The target is the archaeal signal recognition particle 19 kDa protein.

Target sequence: MKKRIGKIIYPIYLDSKVSRSRGRRVPISLAAPNLRLDELINALAALDLKYNVEANSSHPASVYHSKGRVIVEYPGKKNELLKLIAKKVRELRAKRGKGS

Starting nanobody, numbered sequentially along the chain: QVQLVESGGGSVQAGGSLRLSCAASGNASSLKVVGWFRQAPGKEREGVAALRTSDGRTYYADSVKGRFTVSLDNAKNTVYLQMNSLKPEDTALYYCAANDFILRYQPLNPLPYYYWGQGTQVTVSA

Predicted structure:
Amino acid sequence: MKKRIGKIIYPIYLDSKVSRSRGRRVPISLAAPNLRLDELINALAALDLKYNVEANSSHPASVYHSKGRVIVEYPGKKNELLKLIAKKVRELRAKRGKGS
Amino acid sequence: QVQLVESGGGSVQAGGSLRLSCAASGNASSLKVVGWFRQAPGKEREGVAALRTSDGRTYYADSVKGRFTVSLDNAKNTVYLQMNSLKPEDTALYYCAANDFILRYQPLNPLPYYYWGQGTQVTVSA
Repeated sequence: MKKRIGKIIYPIYLDSKVSRSRGRRVPISLAAPNLRLDELINALAALDLKYNVEANSSHPASVYHSKGRVIVEYPGKKNELLKLIAKKVRELRAKRGKGS
Repeated sequence: QVQLVESGGGSVQAGGSLRLSCAASGNASSLKVVGWFRQAPGKEREGVAALRTSDGRTYYADSVKGRFTVSLDNAKNTVYLQMNSLKPEDTALYYCAANDFILRYQPLNPLPYYYWGQGTQVTVSA
């Protein structure tokens, strides 16, 4: 059993196209559709959080979803972290995707 | 939106030098990091060098330290990669990439970079 060194975050946790029973971990009102691994990483970088990318480690329920996961060093609760990331993804999409 | 256009690629003999340019247009002032990446045939894309635009801090892959220098000309919105003491293993398609926020961790990881150029070929013959 590996040591816990951070919080494991999968893109599926934050995806509004995924039901809670299929892996979503935040309210749909905070989630974003079709969240990609690169967007998860960009949100973490923008929050100035320390992360480590595991590009080939996919969530068991994500057969048709974005590959990979990140390990995040975060001292607070995992649910708090997920909500911070979800909000940041929406913010970054708004800045970059306006008009598209 | 930001457009990135690389130039300066070509063929040189081992030991030679080339300078690559990455010209940014559009909302170029929003960029916080610019990186150089390369991909040789049959290999994965790898980070070569990166520059943080706010303070000029630079990052280099171990394989190029001491030989390559990344720099920024703010007036021209252009980032350069000066490549000295070139080796045949430096042969690759070189890409410029950028992002509009700082990549404090793993700045040579290509995955979080949002804007990409189309690439410029560098060929180094023995």

All structures and binding outcomes here are computed predictions, not experimental measurements.

## Candidate 1

What does Tyr114Trp do to the binder's CDR3 loop, where the tyrosine rests against the target's Arg96?

The predicted ranking is essentially unchanged, so the starting design stays. Tryptophan also lies against Arg96, suggesting that either aromatic ring suits the arginine, though binder Phe101 loses touch with target Asn42 and Ala45.

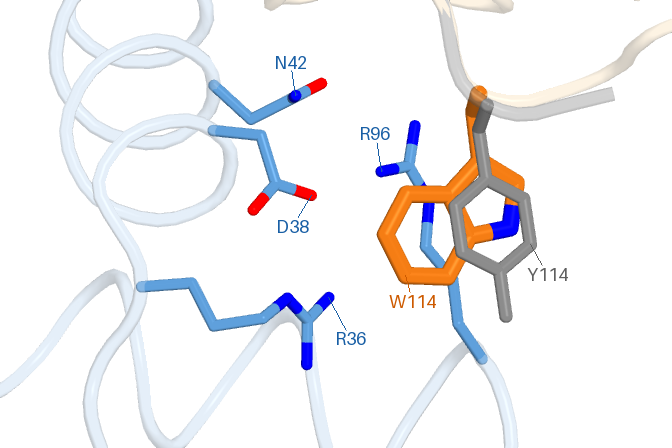
Tyr114Trp near target Asn42 and Arg96, with the old side chain gray, the new one orange and target residues blue. Dashes in these pictures mark polar contacts in a single prediction; a bond that most other predictions lack is treated as absent in the text.

## Candidate 2

How does Asn99Asp/Asp100Trp/Leu111Pro fare? Binder Asn99 hydrogen-bonds to target Asn42 and Arg96, Asp100 forms a salt bridge with Arg96, and Leu111 sits against Leu37, Asp38 and Ile41.

It ranks far worse and is dropped. The model cannot place it reliably. Losing Asp100's charge and Leu111's hydrophobic reach could both hurt.

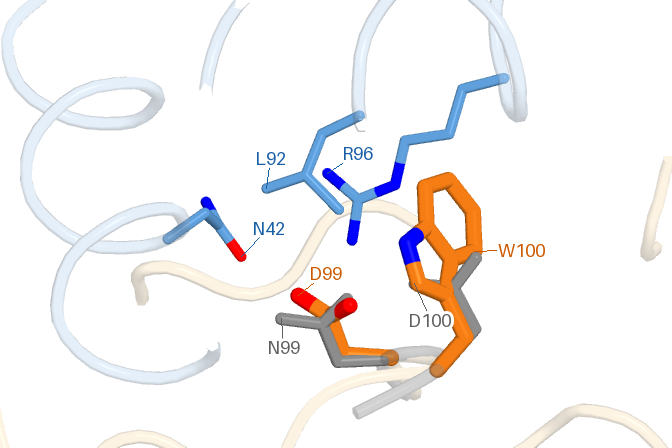
Asn99Asp/Asp100Trp laid onto the earlier pose, near target Asn42, Leu92 and Arg96.

## Candidate 3

What about Phe101Trp/Tyr105Phe? Binder Phe101 nestles among target Asn42, Ala45, Ala46, Leu92 and Arg96, while Tyr105 lies on Leu49 and Lys50, with a backbone hydrogen bond to Tyr51.

The pair is predicted to diminish binding and is set aside. Its placement is uncertain. Tryptophan may crowd the helical surface, or the tyrosine hydroxyl may matter.

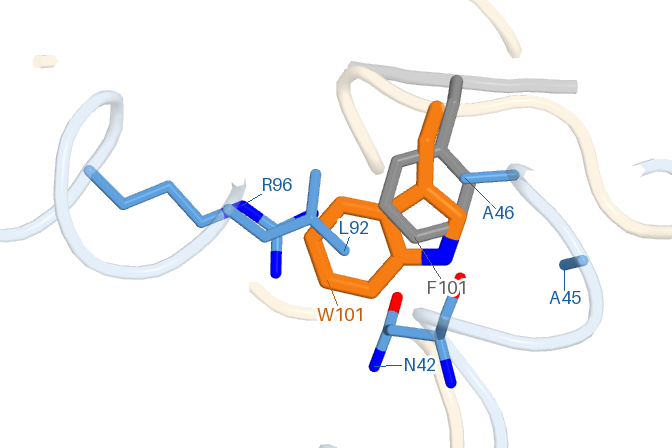
Phe101Trp superimposed on the earlier pose, near target Ala45, Ala46 and Leu92.

## Candidate 4

Where does Asp100Gly/Arg104Tyr/Tyr105Asn lead? Binder Asp100 and Arg104 form salt bridges with target Arg96 and Asp48 respectively, and Tyr105 covers Leu49 and Lys50.

It comes out far behind in the prediction and is discarded. No dependable complex emerges, plausibly because complementary charges and an aromatic surface vanish together.

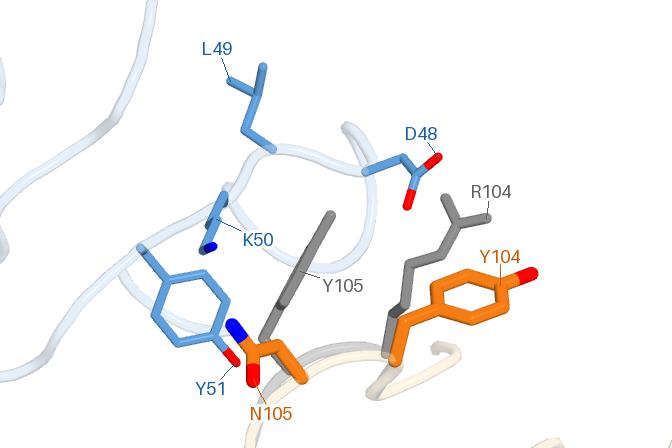
Arg104Tyr/Tyr105Asn laid onto the earlier pose, beside target Asp48, Leu49, Lys50 and Tyr51.

## Candidate 5

What follows from Leu103Tyr/Tyr105Phe/Pro112Val? Binder Leu103 only grazes target Ala45, Tyr105 meets Leu49 through Tyr51, and Pro112 rests on Ile41 while its backbone hydrogen-bonds to Asn42.

The candidate ranks much worse, so the starting design remains. Its binding mode is unresolved. Removing proline may loosen the loop, though the other swaps could also be responsible.

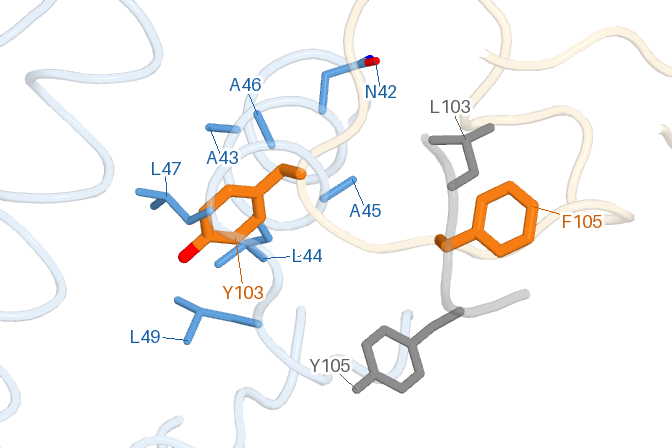
Leu103Tyr/Tyr105Phe overlaid on the earlier pose, near target Ala45, Ala46 and Leu49.

## Candidate 6

How does the binder respond to Thr53Ile/Ile102Pro/Leu103Ile? Its Thr53, in CDR2, has no lasting target contact, and Ile102 and Leu103 just brush target Ala45.

These swaps are predicted to boost binding, making this the best design so far. Ile53 stays off the target, Pro102 still brushes Ala45, and Ile103 grazes Tyr51. Binder Gln106 gains a hydrogen bond to the backbone of target Val53. Proline and a β-branched isoleucine may steady the loop, but their separate effects are unknown.

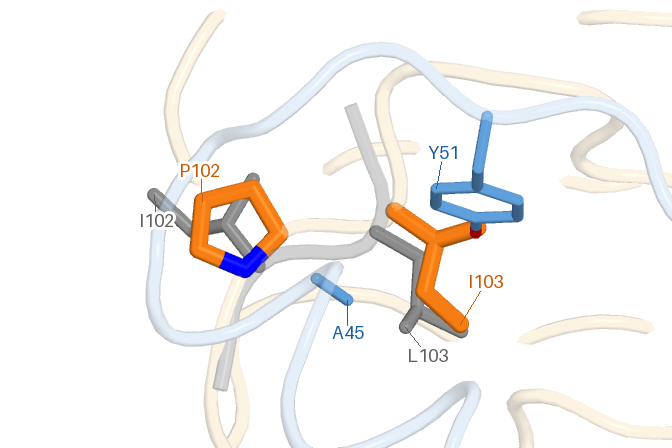
Ile102Pro/Leu103Ile beside target Ala45 and Tyr51.

## Candidate 7

What happens with Asp100Phe/Pro112Met/Tyr114Pro? Binder Asp100 now pairs with target Lys95 as well as Arg96, Pro112 meets Ile41 and Asn42, and Tyr114 leans on Arg96.

It falls far behind candidate 6 in the prediction and is dropped. The model finds no convincing arrangement. Arg96 loses both an acidic partner and an aromatic one, which may contribute.

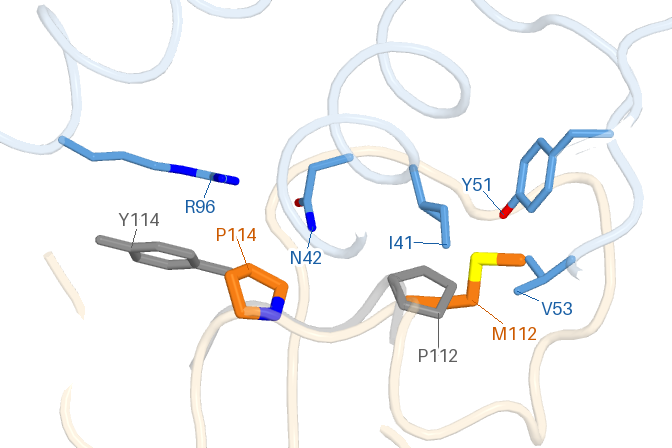
Pro112Met/Tyr114Pro laid onto the earlier pose, near target Ile41, Asn42 and Arg96.

## Candidate 8

What comes of Ser54Gly/Asn109Leu? Binder Ser54, in CDR2, makes no consistent target contact, and Asn109 lightly touches target Val53.

The pair ranks better and is carried forward. Gly54 remains off the interface, while Leu109 settles against Val53, although binder Pro112 loses its backbone hydrogen bond to target Asn42. Leucine plausibly suits the nonpolar valine better than an amide does, but glycine may contribute too.

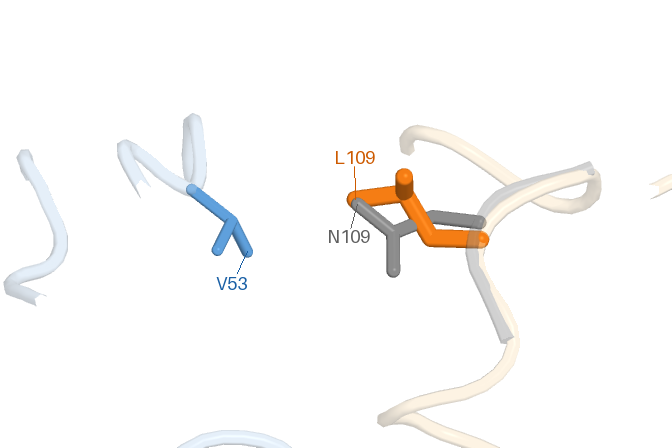
Asn109Leu beside target Val53.

## Candidate 9

How does Phe101Tyr/Pro112Tyr/Tyr114Trp compare? Here binder Phe101 touches target Ala46 and Leu92, Pro112 touches Ile41, and Tyr114 touches Arg96.

It ranks far worse than candidate 8, which stays. No trustworthy pose is found. Tyr114Trp alone was neutral in the starting design, so suspicion falls on the hydroxyl added at 101 or the bulk at 112.

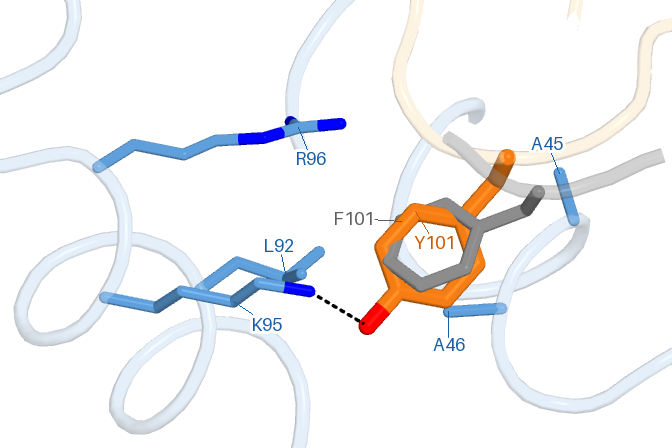
Phe101Tyr near target Ala46, Leu92 and Arg96.

## Candidate 10

What is the effect of Pro102Leu/Tyr114Glu, given that binder Pro102 skims target Ala45 and Tyr114 lies against Arg96?

The swaps are predicted to diminish binding sharply and are not kept. The complex is too uncertain to interpret. Glutamate could in principle pair with arginine, but that may not make up for losing the aromatic ring and proline's rigidity.

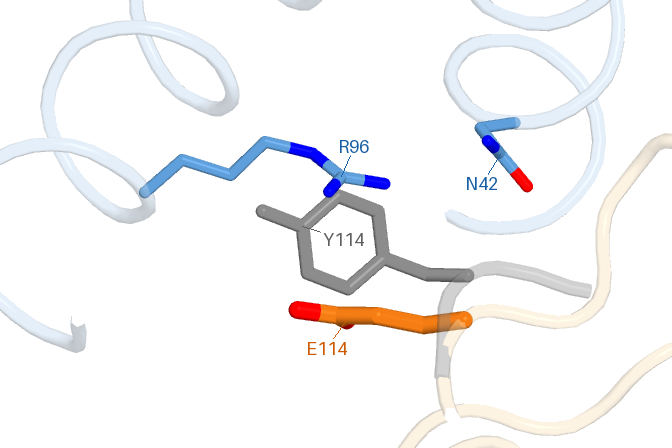
Tyr114Glu near target Asn42 and Arg96.

## Candidate 11

Where does Tyr105Met/Leu109Phe land? Binder Tyr105 spans target Leu49, Lys50 and Tyr51, hydrogen-bonding to the last through its backbone, and Leu109 sits on Val53.

It comes out far behind in the prediction and is set aside. Met105 moves to Asp48, Phe109 only grazes Tyr51, and binder Gln106 loses target Asn52 and Val53. Binder Asp100 gains contacts with target Lys95, and Leu111 with Val53. The loop seems to slip from the target's strand, at a cost these gains do not offset.

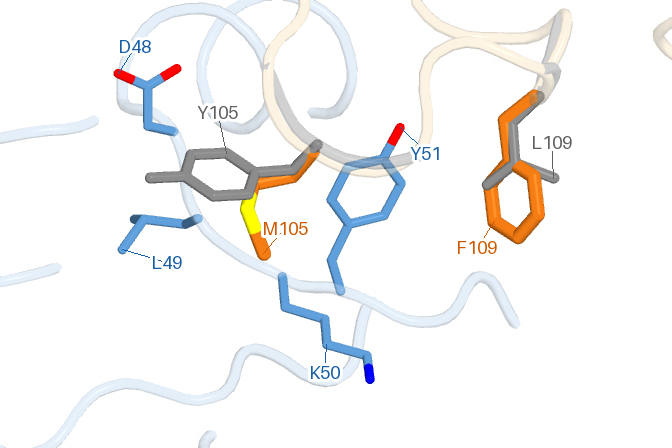
Tyr105Met/Leu109Phe near target Asp48, Leu49, Lys50 and Tyr51, with the old binder laid onto the new pose.

## Candidate 12

What does Leu111Ile change? Binder Leu111 contacts target Leu37, Asp38 and Ile41, and its backbone now hydrogen-bonds to Asn42.

It ranks worse, so leucine stays. Isoleucine keeps the same packing partners, but the bond to Asn42 passes to binder Pro112. Branching nearer the backbone may shift the loop unfavorably.

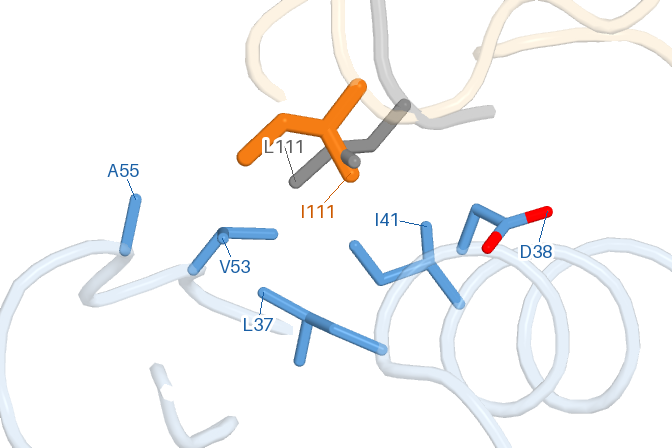
Leu111Ile beside target Leu37, Asp38 and Ile41.

## Candidate 13

How about Tyr105His/Pro112Val/Tyr114Leu? These binder positions rest, respectively, on target Leu49 through Tyr51, on Ile41 and on Arg96.

Predicted binding is greatly diminished, and the candidate is dropped. Its position on the target is unclear. Three packing residues change shape at once, so none can be singled out.

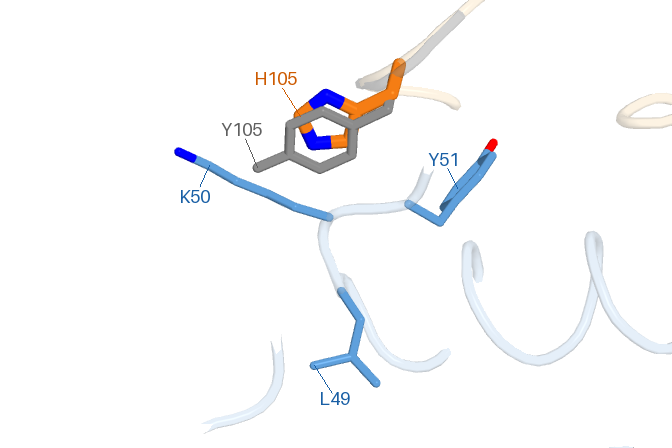
Tyr105His near target Leu49, Lys50 and Tyr51.

## Candidate 14

What does Pro112Arg do where the binder's proline presses against target Ile41?

This single swap ranks far worse and is discarded. The model yields no reliable placement. Proline probably supplies both loop shape and a compact nonpolar contact, which a long, charged arginine cannot. That fits the poor showing of every candidate that has replaced it.

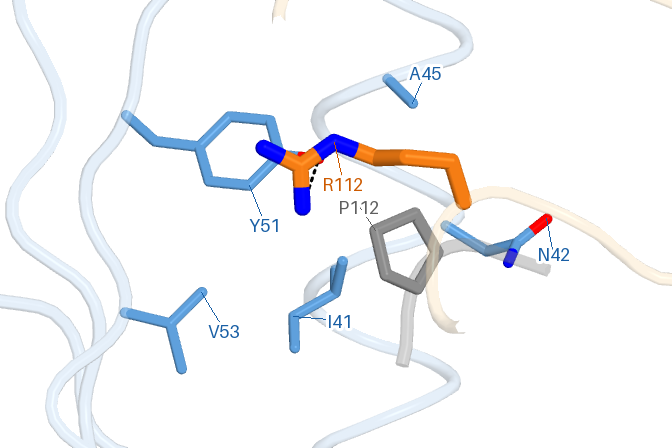
Pro112Arg near target Ile41, Asn42 and Tyr51.

## Candidate 15

And what of Val33Ala, at a binder CDR1 position with no sustained target contact?

It comes out ahead in the prediction and becomes the best design so far. Alanine makes no steady contact either, so the interface does not explain the gain. An indirect effect on loop packing is possible.

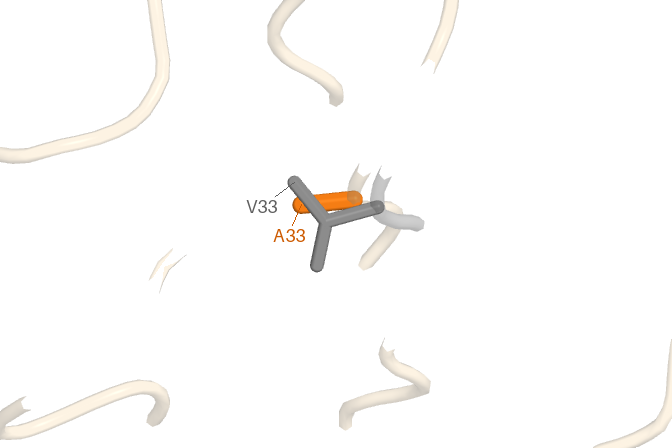
Val33Ala, with no target residue close enough to draw.

## Candidate 16

How does Ile103Ala/Leu111Tyr/Tyr114Leu turn out? Binder Ile103 brushes target Tyr51, Leu111 meets Leu37, Asp38 and Asn42, and Tyr114 leans on Arg96.

It ranks much worse than candidate 15 and is not kept. No clear binding mode appears. Crowding at 111 or losing the ring at 114 could be responsible.

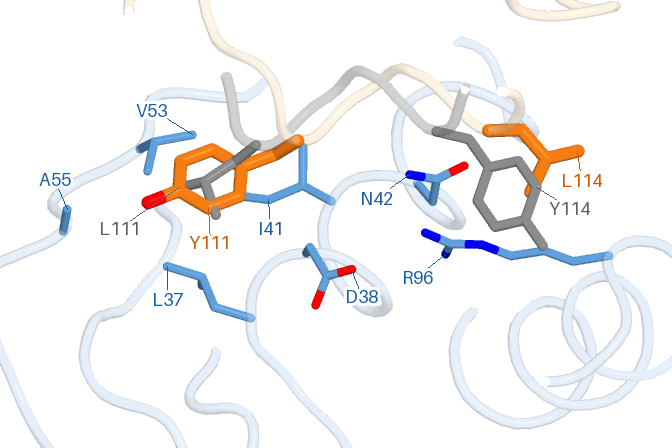
Leu111Tyr/Tyr114Leu near target Leu37, Asp38, Asn42 and Arg96.

## What the predictions favor

Candidate 15 is the overall best, carrying Val33Ala/Thr53Ile/Ser54Gly/Ile102Pro/Leu103Ile/Asn109Leu. It ranks far better than the start, with moderate confidence in its modelled interface.

Final sequence: QVQLVESGGGSVQAGGSLRLSCAASGNASSLKAVGWFRQAPGKEREGVAALRIGDGRTYYADSVKGRFTVSLDNAKNTVYLQMNSLKPEDTALYYCAANDFPIRYQPLLPLPYYYWGQGTQVTVSA

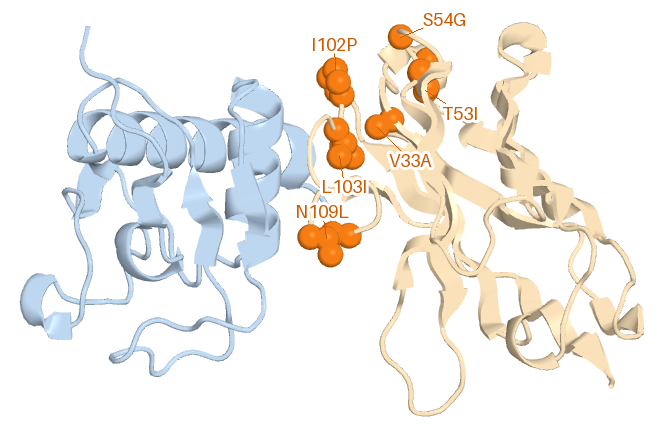
The final complex, with the target pale blue, the binder pale orange and side chains that differ from the start as orange spheres.

CDR3 carries the predicted interface. On the target's helices, the predictions favor binder Asn99 hydrogen-bonding to Asn42 and Arg96, with acidic Asp100 and an aromatic residue at 114 also engaging Arg96. They favor nonpolar Phe101 on Ala45 and Ala46, Leu111 on Leu37 and Asp38, and compact Pro112 on Ile41.

Along the target's loop and strand, they favor basic Arg104 opposite Asp48, aromatic Tyr105 across Leu49 through Tyr51, Gln106 hydrogen-bonding to Asn52 and Val53, and aliphatic Leu109 on Val53.

The clearest swaps to avoid are Pro112Arg and Leu111Ile. Replacing Asp100, Phe101 or Tyr105 also looks risky, though that evidence comes only from combined swaps. The predicted gains come from changing residues with little or no target contact while preserving the established anchors.